Scientist: The target is the anti-sigma F factor antagonist from Clostridiaceae: MNLEFCKKGNILIITLCGELDHNSAEEVRVRVDDRIDRDNIKKAVLDFSRVTFMDSSGIGAVLGRYKKLSNKGGMLCIAMPNKNVSRIFELAGLYKIIKNYDTVDEAVRCI

The starting binder is a nanobody: EVQLVESGGGLVQAGGSLRLSCVASGIGANLDNMAWYRQPPGNERDWVATIYRDRRFYADSVKGRFTVSRDNAKNTLYLQMNSLEPEDTATYYCWDSGNKIWGQGTLVTVSS

Backbone model:
């Protein structure tokens, strides 16, 4: 799993690259939380466009980052999950609390 | 308040090794979630390695060459750097993610 970080204004864009499973979900949690704390980030976009596989471990990784940002008065959203990843999020009820966007640019405009 | 002090930096030839230390002190100091960052001259701080409980994570550029570890009895975080390259030249900082505190840094210069 590779992680890329980019800022657009005050919004952190977090690009996930590869497979999001039990092993990589912990790395995502630790590194994303560290970057949020380092730069005092309140708004973030999780870019799923380069995620090729995800199991249920990815749900916890996303929800935890959502809760962390919400506790700081901020916001988290998702962009560009593939069909299989999106189905996992939908079945878990994640879209009831976290918005999903078709592009990163749309996500940035809306949060 | 927690304080972090790095040491062990210096001048080394390419292919060489160094071990950096970061000593944590003060009330609330612990080594559960610690990281090494580096700042090459004229650049931003780049993530190098993280130790979180029993897990260790590395940047791709250092994987296989660098090892993060800790000694809780000495409240010390270590970074073992092997097979050093000129591109590893930077000021190295330890970061305590739990207390949100930086060390002051130690300079590593790798000559060709």
């Amino acid at each position: 799993m590779n992680l890329e970080f980019c800022k657009k204004g005050n919004i952190l864009i977090i690009t996930l690259c590869g497979e999001l499973d039990h092993n990589s979900a912990e790395e995502v949690r630790v590194r994303v939380d560290d970057r949020i704390d380092r730069d005092n980030i309140k708004k973030a976009v999780l870019d799923f466009s380069r995620v090729t596989f995800m199991d249920s471990s990815g749900i916890g990784a996303v929800l935890g980052r959502y809760k962390k940002l919400s506790n700081k008065g901020g916001m988290l959203c998702i962009a560009m999950p593939n069909k299989n990843v999106s189905r996992i999020f939908e079945l878990a009820g994640l879209y009831k609390i976290i918005k999903n966007y078709d592009t990163v640019d749309e996500a940035v405009r809306c949060i | 308040e927690v304080q972090l002090v790095e040491s062990g930096g210096g001048l080394v030839q390419a292919g060489g090794s160094l071990r950096l230390s970061c000593v944590a002190s003060g009330i609330g100091a612990n080594l559960d979630n610690m990281a090494w960052y580096r700042q090459p001259p004229g650049n931003e701080r780049d993530w190098v390695a993280t130790i979180y409980r029993d897990r260790r994570f590395y940047a791709d550029s250092v994987k296989g060459r660098f090892t993060v570890s800790r000694d809780n009895a000495k409240n010390t975080l270590y970074l073992q750097m092997n097979s050093l390259e000129p591109e590893d030249t930077a000021t190295y900082y330890c970061w305590d993610s739990g207390n949100k505190i930086w060390g002051q840094g130690t300079l590593v210069t790798v000559s060709s």

Which part of the target are we looking at?

Colleague: A mostly helical surface, with acidic E26, E27, D34 and D37, basic R31, R38 and K68, polar N23 and hydrophobic V30, plus N2 on a strand. Numbering runs sequentially along each chain, without an antibody scheme. All the structures and binding effects we discuss are computed, not measured.

Scientist: What does F57H do in the binder's CDR2?

Colleague: It scores below the start. Histidine is smaller and more polar than phenylalanine, but neither design can be placed reliably on the target, so contacts cannot explain the drop.

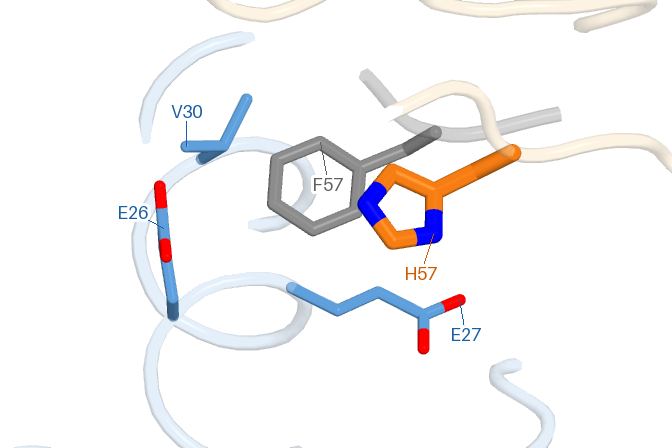
F57H near target E26, E27 and V30, with the old side chain gray, the new one orange and target residues blue. These views use one predicted model apiece and draw its polar contacts as dashes; only those that persist from model to model count as bonds in the text.

Scientist: And R55F, in the same loop?

Colleague: Predicted affinity decreases. An aromatic ring replaces a positive charge, which might matter against so many acidic residues, though both poses are too uncertain to tell.

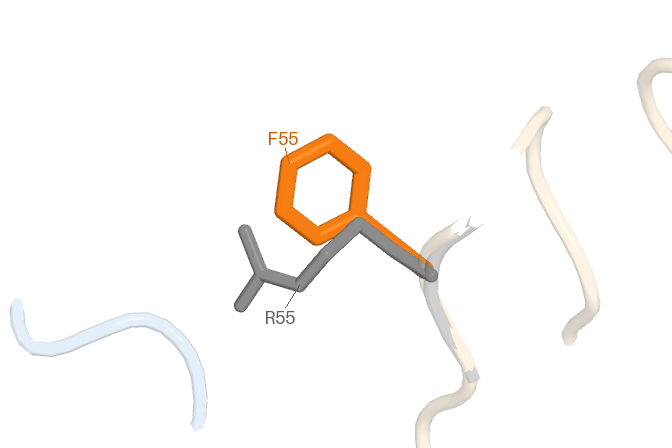
R55F, with the old binder overlaid on the new pose and no target residue close enough to draw.

Scientist: What about Y52H, also in CDR2?

Colleague: It is predicted to be harmless, but brings no gain. One polar ring replaces another and the placement stays unresolved. The starting sequence remains the working design.

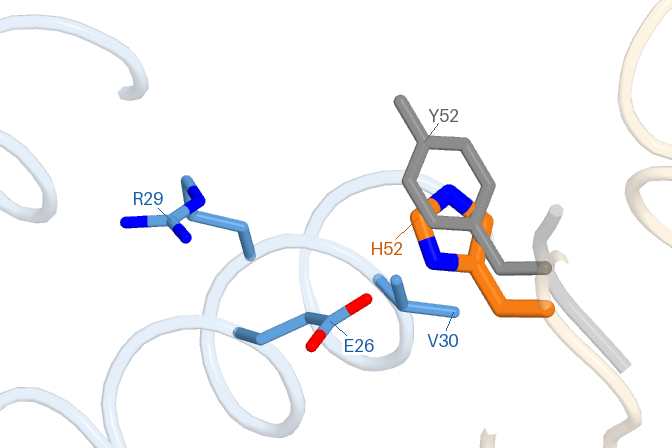
Y52H with target E26, R29 and V30.

Scientist: Suppose position 57 takes an amide, with F57N.

Colleague: That variant scores below the working design. There are no trustworthy contacts to compare, but asparagine and histidine are both more polar than phenylalanine, suggesting that hydrophobic surface is useful here.

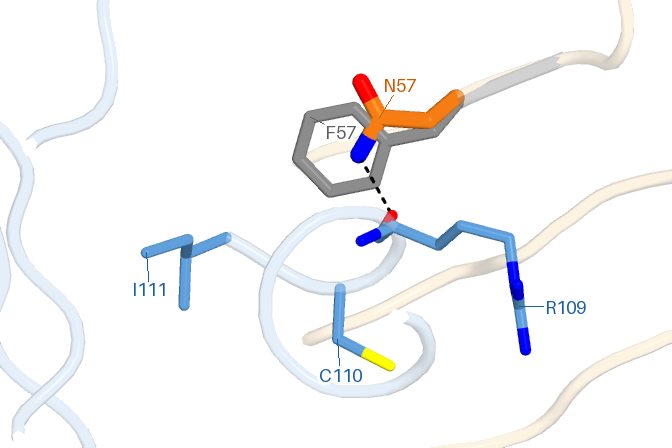
F57N with target R109, C110 and I111, the old binder overlaid on the new pose.

Scientist: How does S97G fare in CDR3?

Colleague: It is predicted to be helpful, and joins the working design. The nanobody now has a well-defined pose, with G97 just grazing target D34 and D37. Glycine offers little contact itself, so removing the serine side chain may make room or let the loop bend more favorably.

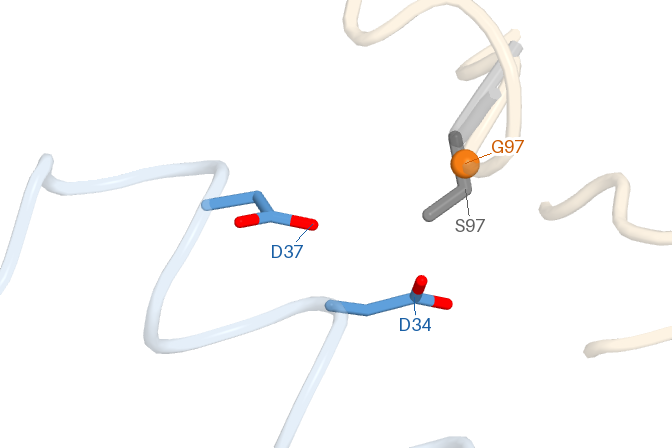
S97G beside target D34 and D37.

Scientist: With that glycine in place, what does Y52M do?

Colleague: Predicted affinity decreases sharply. Binder Y52 rests against target E26 and V30, whereas the methionine variant has no dependable placement. A flexible chain probably cannot reproduce the flat face of the ring.

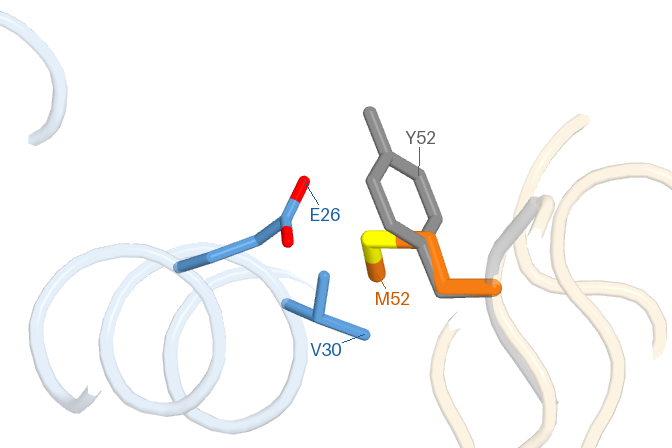
Y52M overlaid on the earlier design's pose, with target E26 and V30.

Scientist: What if G97R puts a positive charge near those target aspartates?

Colleague: It scores far below the working design. Glycine's light contact with target D34 and D37 gives way to an uncertain pose. The charges look complementary, but there may be no room for arginine, or the loop may need glycine's backbone freedom.

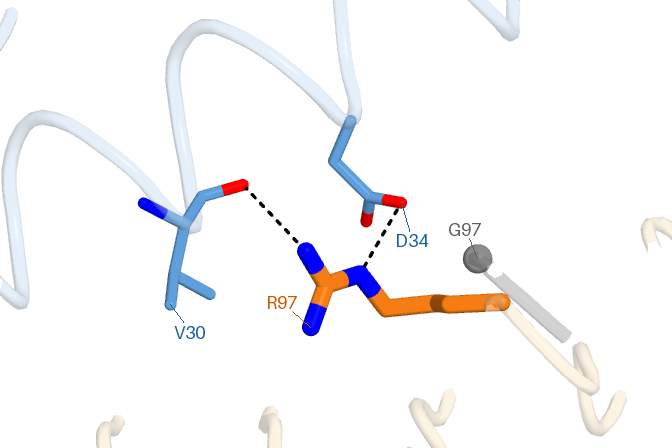
G97R with target V30 and D34.

Scientist: Back in CDR2, how about F57I?

Colleague: The mutation is predicted to be very harmful. Binder F57 lies against target E27, and with isoleucine the pose becomes unreliable. Hydrophobicity alone seems insufficient, since a short, branched side chain lacks the reach and shape of a ring.

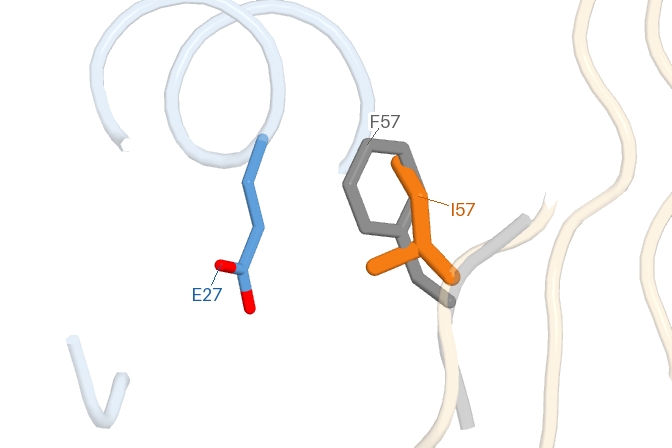
F57I next to target E27.

Scientist: And isoleucine in CDR1, with N33I?

Colleague: There is a large decrease in predicted affinity. Binder N33 only brushes target V30 and D34, yet the variant cannot be positioned with confidence. Perhaps a branched, nonpolar group fits poorly beside the aspartate's carboxylate.

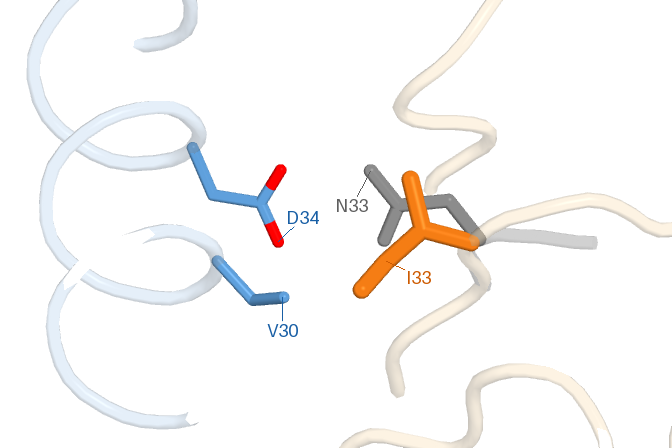
N33I overlaid on the earlier design's pose, with target V30 and D34.

Scientist: What happens with K100L in CDR3?

Colleague: It scores far below the working design. Binder K100 lies against target D37 and forms a salt bridge with it, while sitting near the like charge of target K68. Leucine removes both attraction and repulsion, and leaves the pose in doubt. The salt bridge apparently matters more than the repulsion.

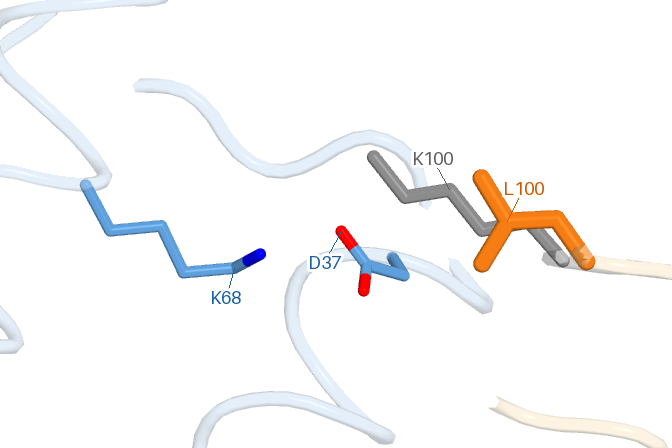
K100L with target D37 and K68.

Scientist: What does a larger ring do, with F57W?

Colleague: Predicted affinity increases greatly. Where phenylalanine meets only target E27, tryptophan spreads across E26, E27 and V30. Its broad indole plausibly covers the valine along with the nonpolar stems of the glutamates. The working design now carries S97G and F57W.

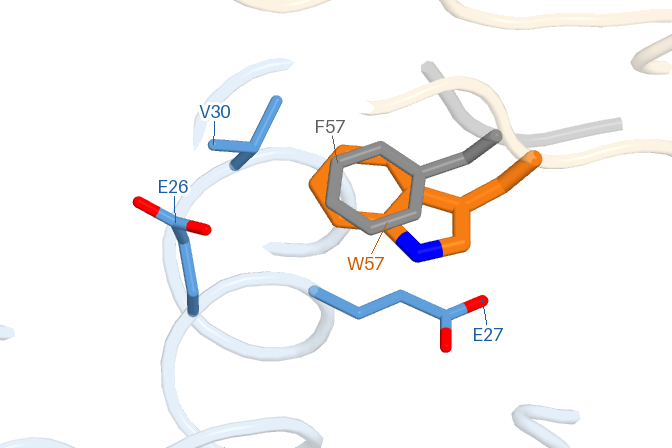
F57W with target E26, E27 and V30.

Scientist: How does Y52H behave in this background?

Colleague: It scores about level with the working design. Tyrosine leans on target E26 and V30, while histidine keeps the V30 contact and hydrogen-bonds to E26. That looks like an even trade, and Y52 stays.

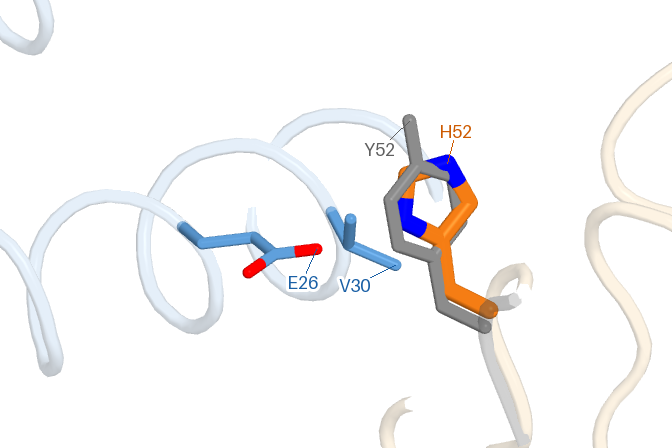
Y52H with target E26 and V30.

Scientist: And histidine in CDR1, with N33H?

Colleague: This variant scores above the working design. Asparagine's glancing contact becomes close packing against target V30 and D34, with a hydrogen bond to D34. Histidine seems to fill the space while giving the carboxylate a polar partner, which isoleucine cannot do. N33H is carried forward with S97G and F57W.

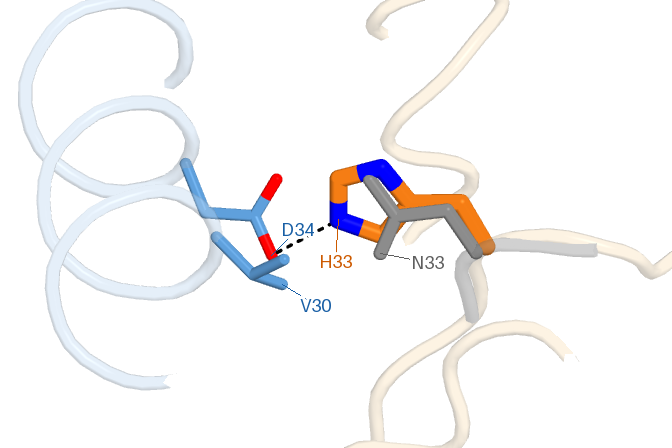
N33H beside target V30 and D34.

Scientist: What if Y52F removes the tyrosine's hydroxyl?

Colleague: Predicted affinity is essentially unchanged. Phenylalanine sits against target E26 and V30 as tyrosine does. Taken with histidine and methionine, this suggests that the ring matters and the hydroxyl is dispensable. The working design keeps Y52.

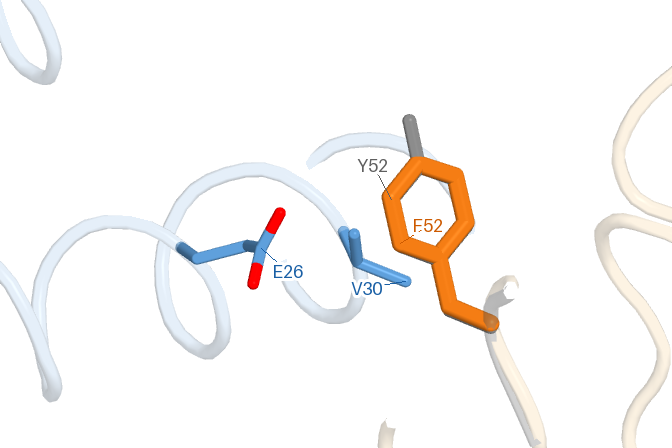
Y52F with target E26 and V30.

Scientist: With binder H33 and W57 present, what does G97R do?

Colleague: Again it is predicted to be very harmful. Glycine here just skims target D34, and arginine leaves the nanobody without a settled pose. The added contacts elsewhere apparently do not relax the constraint on this loop.

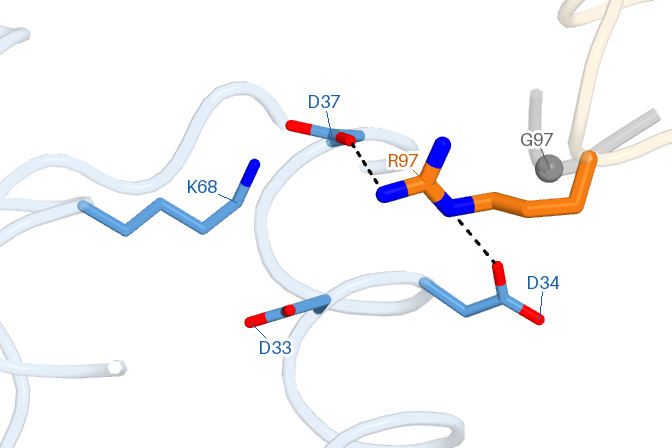
G97R with target D33, D34, D37 and K68.

Scientist: How about A35P, at the end of CDR1?

Colleague: Predicted affinity decreases. Either residue makes only marginal contact with target D34, but there are changes elsewhere. Binder W95 loses its hydrogen bond to target D34, and binder K100 loses both its salt bridge to target D37 and its proximity to target K68. Proline's constrained backbone may shift the neighboring CDR3.

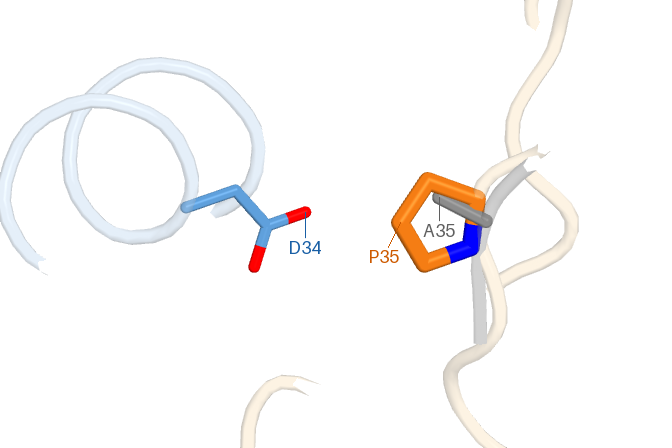
A35P near target D34.

Scientist: And serine there, with A35S?

Colleague: That is predicted to be harmless, without improving anything. Serine, like alanine, scarcely reaches target D34. A small residue with an ordinary backbone seems sufficient, and A35 is retained.

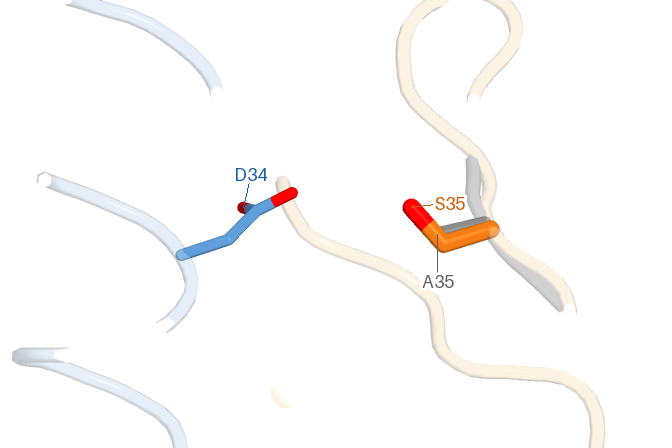
A35S near target D34.

Scientist: What comes of W57N?

Colleague: It scores far below the working design. Tryptophan's coverage of target E26, E27 and V30 is gone, and no reliable pose remains. This fits the other variants at position 57, which point to a need for a broad, largely hydrophobic ring.

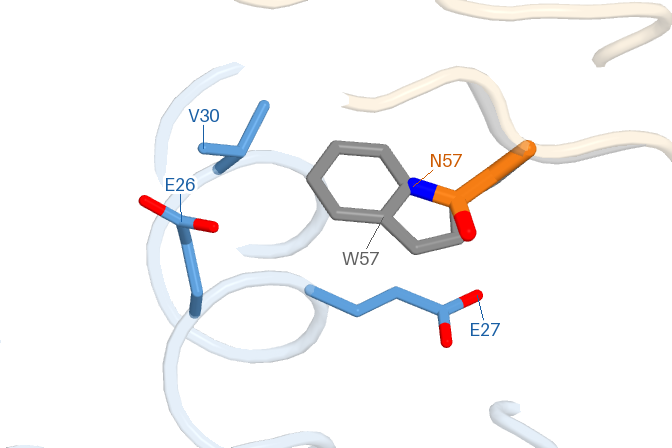
W57N overlaid on the earlier design's pose, with target E26, E27 and V30.

Scientist: And a small polar residue in CDR3, with K100S?

Colleague: Predicted affinity decreases steeply. Serine hardly meets target D37, giving up lysine's packing and salt bridge. As with leucine, removing the like charge near target K68 does not appear to compensate.

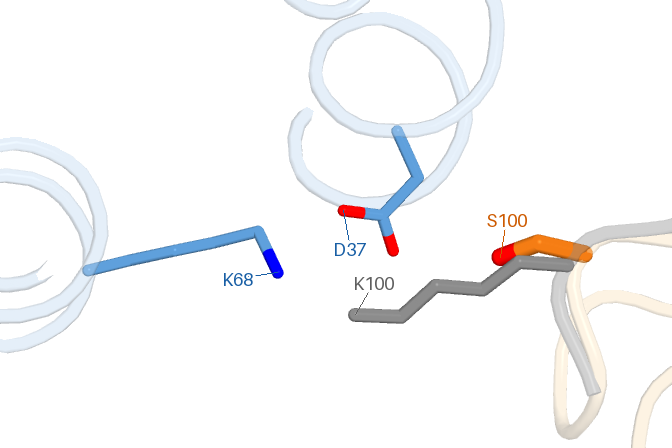
K100S with target D37 and K68.

Scientist: Which design comes out best overall?

Colleague: The one combining N33H, F57W and S97G, which scores far above the start and has a confidently predicted interface. Its sequence is: EVQLVESGGGLVQAGGSLRLSCVASGIGANLDHMAWYRQPPGNERDWVATIYRDRRWYADSVKGRFTVSRDNAKNTLYLQMNSLEPEDTATYYCWDGGNKIWGQGTLVTVSS

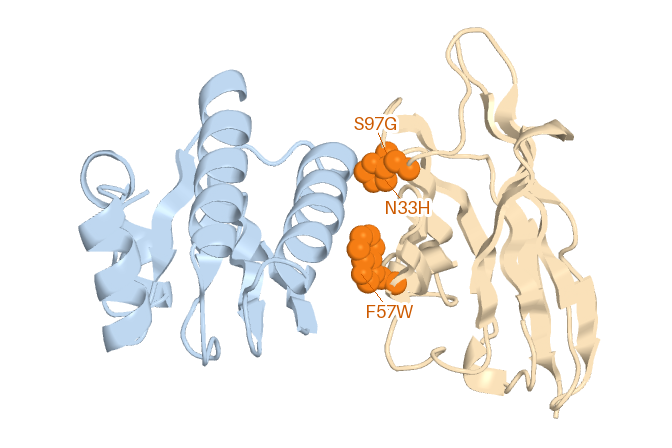
The whole final complex, with the target pale blue, the binder pale orange and the side chains that differ from the start as orange spheres.

Scientist: So what does this target want from a binder?

Colleague: The predictions favor rings around target V30 and polar partners for the nearby carboxylates. At binder position 57, tryptophan does best, spanning target E26, E27 and V30. Position 52 accepts tyrosine, phenylalanine or histidine. Position 33 favors histidine, which both packs and hydrogen-bonds at target D34, and position 100 favors lysine, paired with target D37. Glycine at 97 and alanine or serine at 35 touch little, and probably let their neighbors fit.

The modelled interface also has binder R55 hydrogen-bonding to target N23 and forming a salt bridge with E26. Binder W95 hydrogen-bonds to target D34 and lies against D37 and R38. From the binder's framework, Y37 and W102 meet target R38, and W47 meets target R31. No variant changes W95 or these framework residues, so their importance rests on the structure alone.

The predictions disfavor smaller or nonaromatic residues at binder position 57, methionine at 52, isoleucine at 33, proline at 35 and loss of the positive charge at 100, and probably at 55. They also disfavor arginine at 97, despite the acidic residues nearby: a complementary charge seems to help only where the side chain fits.